# Mutating a minibinder against an Actinomycetes glyoxalase

The target is a glyoxalase from Actinomycetes: MSNIVKVIARVTVPELATAVPFYQELGGAEDASTFQYAGVHLASVSPFLLLSGDKAAEFSDRRATLVVRSLNPVTTALHRAGGRILDGPAPGPNGHRMIARHPDGSVFEYIELPS

The starting minibinder is: SVSEEDLAELQEKLKEMKSLEEIKEAVASFVEEVLSSNNPEEVEKLINKLIDFLAQNYSLEYVVELYEVIQKVMNQ

All structures and changes in binding described here are predictions, not measurements.

## Step 1: p.Leu60Ile

What happens when Leu60, in the binder's fourth helix, becomes isoleucine? The starting design cannot be placed reliably on the target, so this leucine has no known partners.

The mutant is predicted to bind worse. Its placement is also uncertain, leaving no contacts to explain the drop. The starting sequence remains the working design.

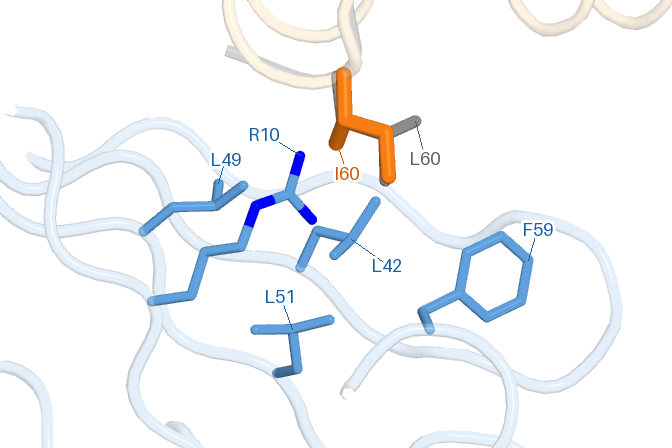
The p.Leu60Ile mutation, with the old side chain in gray, the new one in orange, and target residues Arg10, Leu42, Leu49, Leu51 and Phe59 in blue. Dashes in these pictures mark polar contacts in a single prediction; the text counts only contacts that most of the models share.

## Step 2: p.Tyr67Phe

Does it matter if the binder's Tyr67, also in helix 4 and without defined contacts, loses its hydroxyl?

Computed binding hardly moves, and the mutation is dropped. The new phenylalanine rests against target Phe35, but that aromatic contact brings no evident advantage.

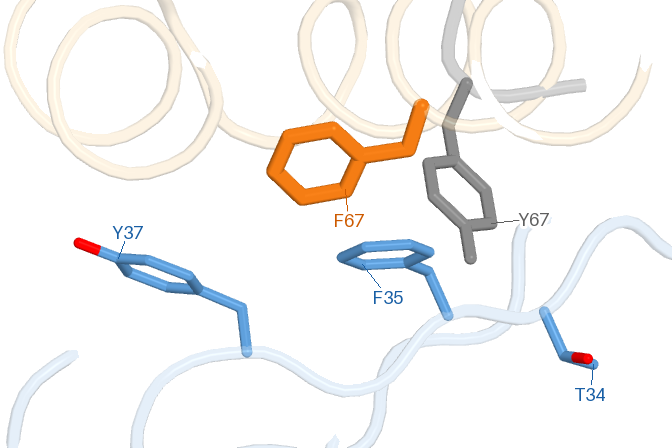
The p.Tyr67Phe mutation with target Thr34, Phe35 and Tyr37.

## Step 3: p.Tyr62His and p.Val63Thr

What if two helix 4 neighbors become more polar, with histidine for Tyr62 and threonine for Val63? Neither old residue has contacts that can be trusted.

The pair is disfavored by the calculation and set aside. The binder still has no clear position on the target, so the cause is unknown.

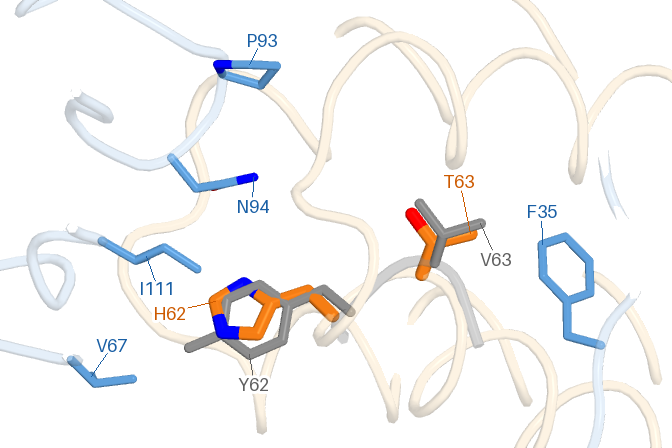
The p.Tyr62His and p.Val63Thr mutations with target Phe35, Val67, Pro93, Asn94 and Ile111.

## Step 4: p.Asn57Ser

How does the binder respond when Asn57, a helix 3 residue with no established partner, shrinks to serine?

Predicted binding stays about level. The docking remains unresolved, and the working design keeps its asparagine.

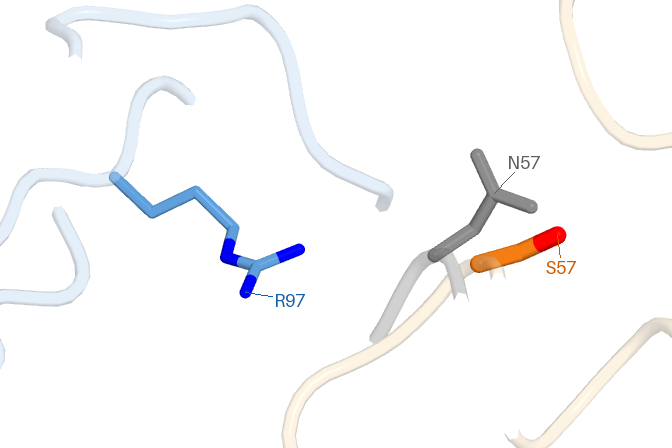
The p.Asn57Ser mutation with target Arg97.

## Step 5: p.Ile23Tyr and p.Tyr67Gly

What comes of adding a ring at Ile23 in helix 2 while removing the whole side chain of Tyr67 in helix 4? What either touches in the working design is unclear.

This design is predicted to bind better, and both mutations are carried forward. The binder now has a defined position, with Tyr23 lying against target Gly92 and Pro93, and Gly67 just grazing target Phe35. Aromatic rings stack well on proline, so the tyrosine may anchor the binder to this target loop. Removing bulk at position 67 could also help, and the two effects cannot be separated.

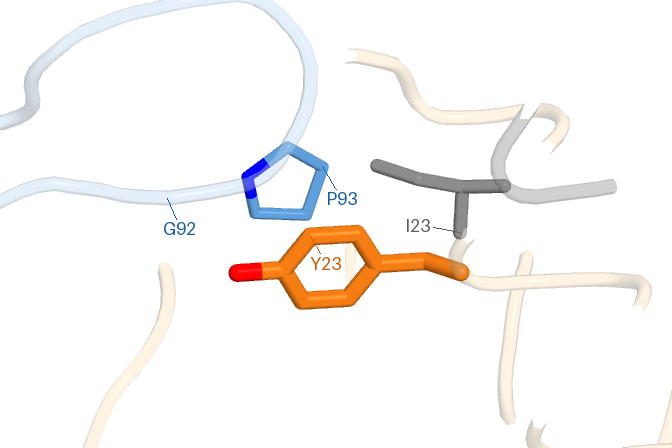
The p.Ile23Tyr mutation with target Gly92 and Pro93.

## Step 6: p.Val63Trp

The binder's Val63, in helix 4, sits against target Phe35. What does tryptophan do in its place?

Computed binding goes down sharply, so valine stays. The mutant no longer docks in any dependable way, which suggests that the large indole does not fit where the compact valine does.

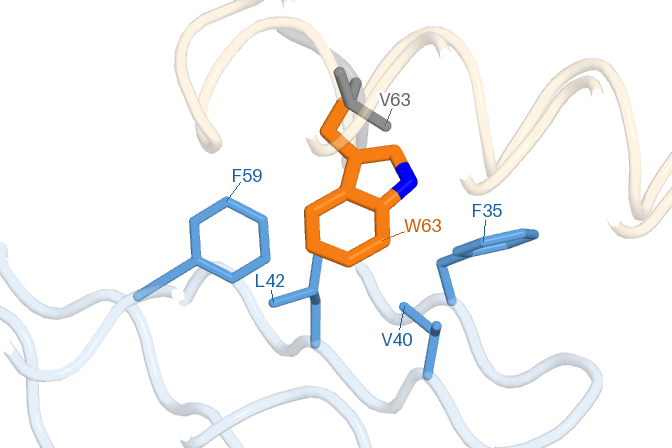
The p.Val63Trp mutation with target Phe35, Val40, Leu42 and Phe59.

## Step 7: p.Asp52Glu and p.Tyr62Phe

What follows from lengthening the binder's Asp52 and removing the hydroxyl of its Tyr62? Asp52, in helix 3, hydrogen-bonds to target Tyr37. Tyr62 touches target Pro93 and Ile111 and hydrogen-bonds to that proline's backbone.

The combination is predicted to weaken binding and is not kept. Glu52 finds no stable partner, while Phe62 meets target Pro93 and Asn94 without a hydrogen bond. Packing shifts elsewhere too: the binder's Ile47 and Met74 reach target Tyr37, but its Leu60 and Val63 leave target Leu42 and Phe35, respectively. The missing hydrogen bonds are a plausible cause, though either mutation could be responsible.

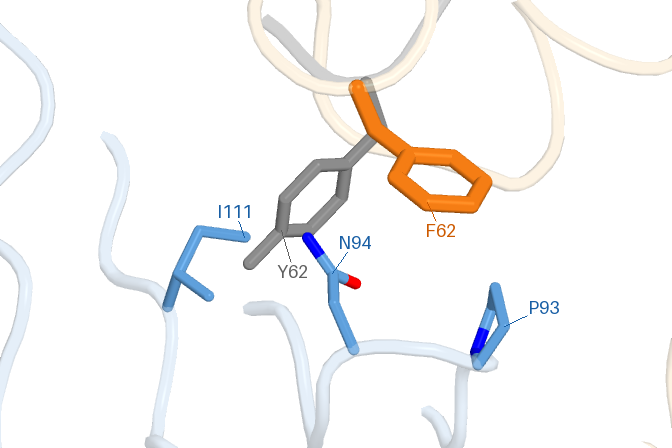
The p.Tyr62Phe mutation with target Pro93, Asn94 and Ile111.

## Step 8: p.Glu61Gln and p.Tyr62Glu

What if a negative charge moves one place along helix 4? The binder's Glu61 forms a salt bridge with target Arg10, hydrogen-bonds to target Thr65 and touches target Ile8 and Leu49, but also lies near the like-charged target Glu109. Tyr62 contacts target Pro93 and Ile111.

The calculation shows no real preference, and the working design stands. Gln61 gives up the salt bridge and hydrogen-bonds to target Ser44 instead of Thr65. Glu62 stays on target Pro93 and hydrogen-bonds to target Asn94. The new bonds and reduced repulsion may roughly offset what is lost.

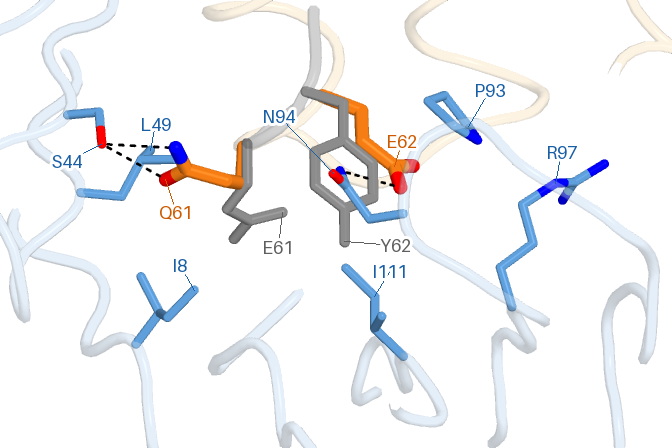
The p.Glu61Gln and p.Tyr62Glu mutations with target residues including Ile8, Ser44, Leu49, Pro93 and Asn94.

## Step 9: p.Leu20Met

Leu20, in the binder's second helix, leans on target Pro93 and uses its backbone to hydrogen-bond to target Asn94. How does methionine compare?

The two are predicted to bind about equally, and leucine is retained. Met20 makes the same contacts, probably because it is similarly hydrophobic and a backbone bond depends little on the side chain.

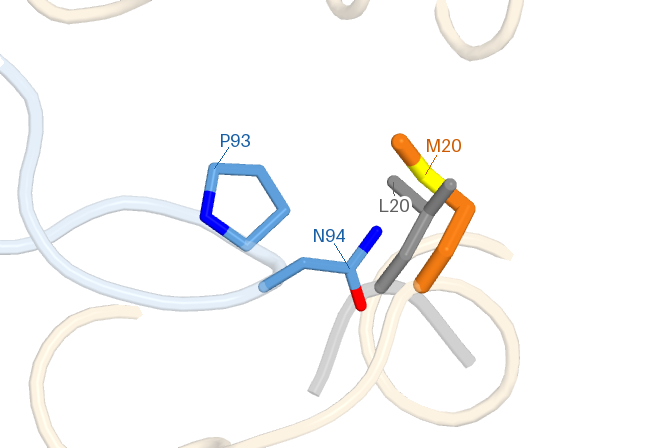
The p.Leu20Met mutation with target Pro93 and Asn94.

## Step 10: p.Ala55Phe

The binder's Ala55, in helix 3, touches target Tyr37. What happens when it gains a phenyl ring?

Computed binding goes up by a wide margin, and Phe55 joins the working design. The ring nestles among target Phe35, Tyr37, Leu42 and Phe59. The binder's Asn48 and Asp52 also settle against target Tyr37, with Asn48 adding a hydrogen bond from its backbone. Phenylalanine likely fills a hydrophobic, largely aromatic hollow that alanine leaves open.

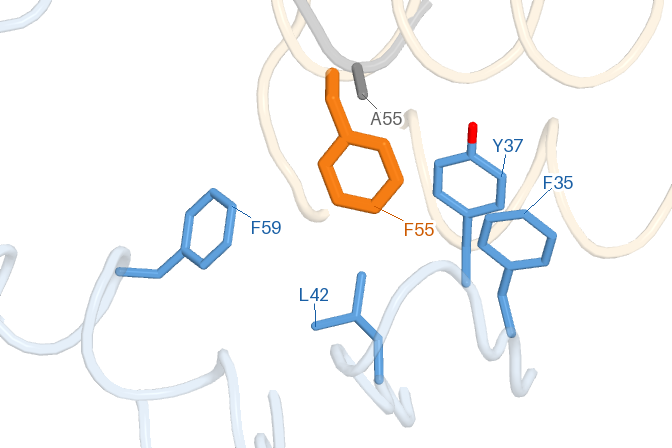
The p.Ala55Phe mutation with target Phe35, Tyr37, Leu42 and Phe59.

## Step 11: p.Ile51Leu and p.Phe55Gln

How does helix 3 fare with leucine for Ile51 and glutamine for Phe55? Both old residues contact target Phe35 and Tyr37, and Phe55 also reaches target Leu42 and Phe59.

The pair is strongly disfavored by the calculation and discarded. Leu51 keeps the same partners, but Gln55 loses target Phe35 and Leu42, and the binder's Asn48 and Asp52 stop packing against target Tyr37. A polar amide in a greasy hollow seems the likelier problem, although neither mutation is tested alone.

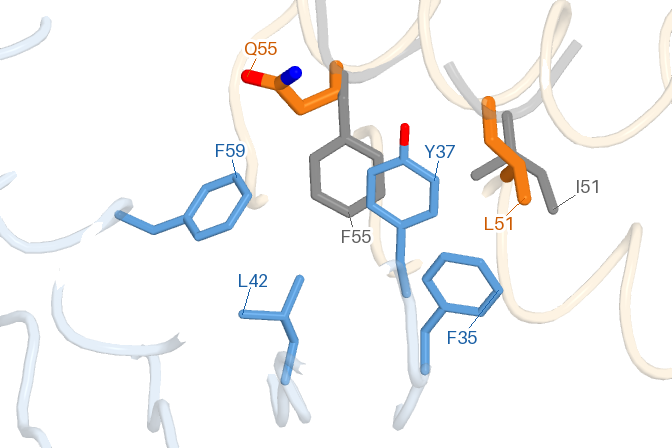
The p.Phe55Gln and p.Ile51Leu mutations with target Phe35, Tyr37, Leu42 and Phe59.

## Step 12: p.Leu20Met, p.Asn48Lys and p.Gln71Glu

What do methionine at 20, lysine at 48 and glutamate at 71 do together? Leu20 rests on target Pro93, and Asn48 in helix 3 holds target Tyr37. Gln71, in helix 4, touches target Phe35 and hydrogen-bonds to the backbone of target Thr34 and Gln36.

Predicted binding is essentially unchanged, and none of the three is adopted. Lys48 and Glu71 keep their packing but lose the hydrogen bonds, while the binder's Met20 backbone and Tyr62 gain bonds to target Asn94. These gains and losses may cancel.

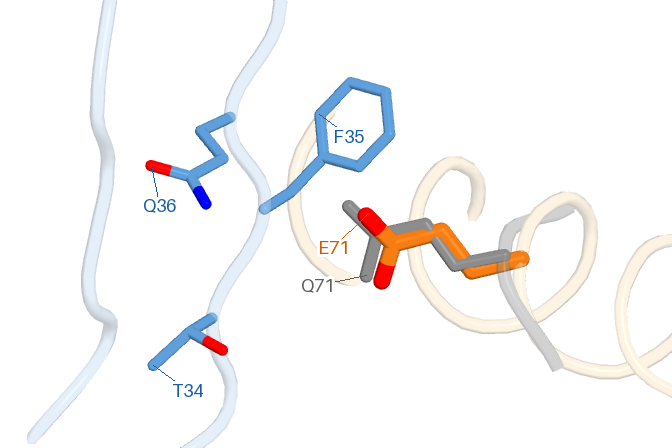
The p.Gln71Glu mutation with target Thr34, Phe35 and Gln36.

## Step 13: p.Leu20Met, p.Val43Ala and p.Tyr62Ser

What if methionine at 20 comes with alanine at 43 and serine at 62? Leu20 touches target Pro93, Val43 in helix 3 has no lasting target contact, and Tyr62 now lies against target Pro93, Asn94 and Ile111.

The trio is predicted to strengthen binding and enters the working design. Met20 contacts target Pro93 and forms a backbone-to-backbone hydrogen bond with it. Ser62 touches the same proline and hydrogen-bonds to target Asn94. Ala43 stays off the interface, and the binder's Gln71 loses its bond to target Gln36.

A smaller residue at 62 may let the target loop sit closer. Methionine alone makes little difference in step 9, but that is in a different background, and no single mutation can take the credit here.

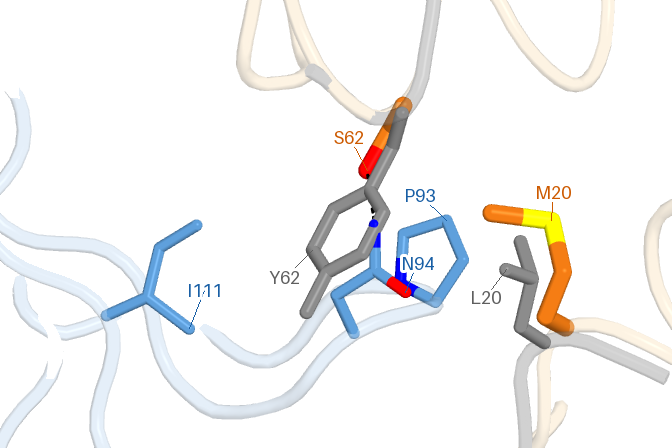
The p.Tyr62Ser and p.Leu20Met mutations with target Pro93, Asn94 and Ile111.

## Step 14: p.Ser37Lys

Does a positive charge matter at the binder's Ser37, a helix 2 residue with no regular partner on the target?

Computed binding holds steady, and serine stays. Lysine makes no consistent contact either, which probably explains the indifference.

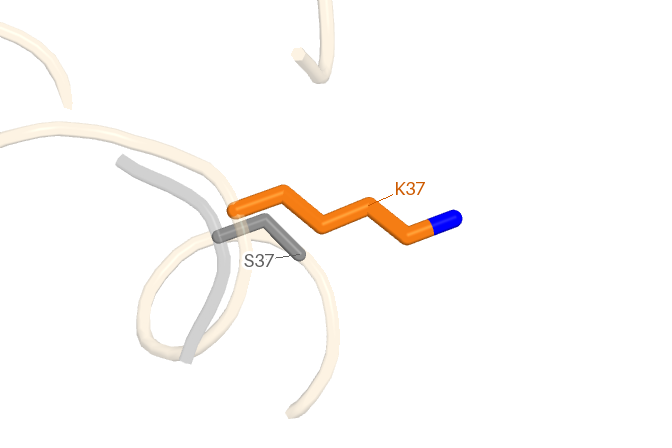
The p.Ser37Lys mutation, with no target residue near enough to draw.

## Step 15: p.Tyr23Leu, p.Phe55Ala and p.Ser62Glu

What results from swapping two binder rings for leucine and alanine while Ser62 becomes glutamate? Tyr23 covers target Gly92 and Pro93, Phe55 occupies the hollow beside target Phe35 and Tyr37, and Ser62 engages target Pro93 and Asn94.

The mutant is predicted to bind far worse and is left behind. Ala55 has no stable contact, Leu23 retains only target Pro93, and Glu62 keeps serine's partners. The binder's Met20 and Asn48 also lose their backbone hydrogen bonds. Given step 10, the emptied hollow is probably a major cause, though the other mutations may contribute.

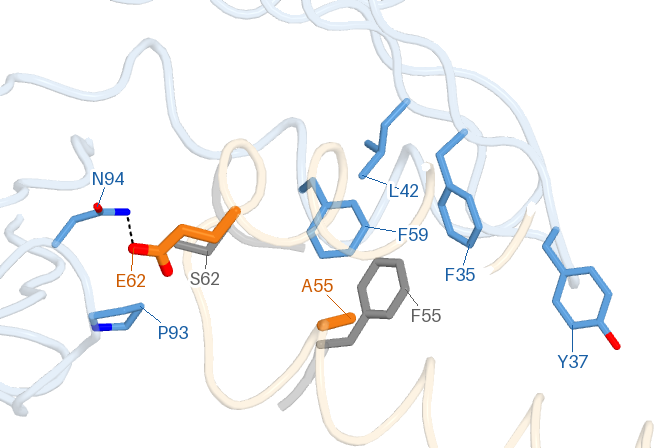
The p.Phe55Ala and p.Ser62Glu mutations with target Phe35, Tyr37, Leu42, Phe59, Pro93 and Asn94.

## Step 16: p.Phe55Leu, p.Tyr58Arg and p.Glu68Leu

How do leucines at 55 and 68 fare alongside arginine at 58? Phe55 fills the aromatic hollow, Tyr58 in a binder loop lies on target Gly92 and Pro93, and Glu68 in helix 4 hydrogen-bonds to target Ser33.

Computed binding goes down, leaving the working design as it is. Leu55 contacts target Tyr37, Val40 and Phe59 but misses Phe35 and Leu42. Arg58 only brushes target Pro91, Pro93 and Arg97, and Leu68 skims target Ser33 without the hydrogen bond. The salt bridge from the binder's Glu61 to target Arg10 also disappears. Several small losses probably add up.

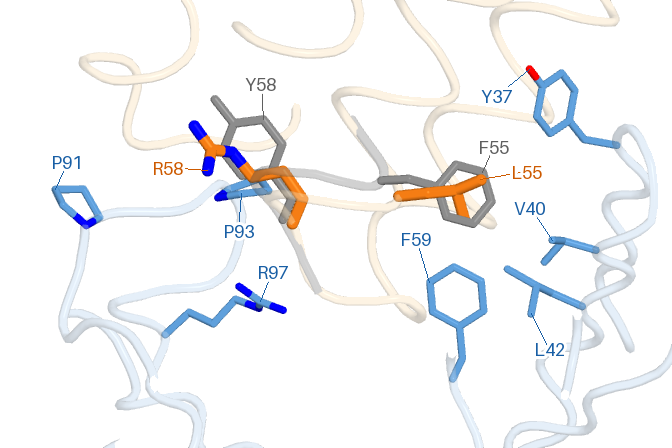
The p.Phe55Leu and p.Tyr58Arg mutations with target residues including Tyr37, Val40, Phe59, Pro93 and Arg97.

## The resulting design

The best design comes from step 13 and is predicted to bind far better than the start, with a confidently modelled interface. It carries p.Leu20Met, p.Ile23Tyr, p.Val43Ala, p.Ala55Phe, p.Tyr62Ser and p.Tyr67Gly.

Its sequence is: SVSEEDLAELQEKLKEMKSMEEYKEAVASFVEEVLSSNNPEEAEKLINKLIDFLFQNYSLESVVELGEVIQKVMNQ

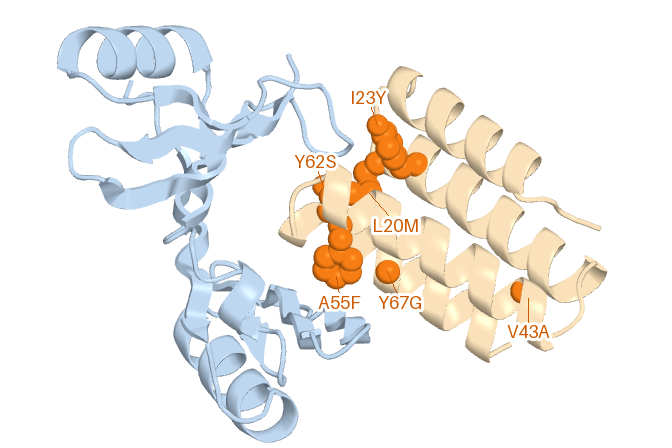
The whole final complex, with the target in pale blue, the binder in pale orange, and side chains that differ from the start as orange spheres.

## What this target wants from a binder

The predictions most clearly favor phenylalanine at binder position 55, set among target Phe35, Tyr37, Leu42 and Phe59. The binder's aliphatic Ile51, Leu60, Val63 and Val64 extend that hydrophobic contact, while its Asp52 and Asn48 backbone hydrogen-bond to target Tyr37.

At the target's Gly92 to Asn94 loop, the favored design offers rings from Tyr23 and Tyr58, hydrophobic packing and a backbone bond from Met20, and a small polar Ser62. Elsewhere, the binder's acidic Glu61 and Glu68 pair with target Arg10 and Ser33, respectively. These preferences are less certain, since they rest mostly on combined mutations, and the charge at 61 can be traded away with little predicted effect when 62 becomes glutamate.

The calculations argue against tryptophan's bulk at binder position 63. They also disfavor every combination tried that replaces Phe55 with a smaller or polar residue, as well as the pair that removes hydrogen bonds at 52 and 62 together.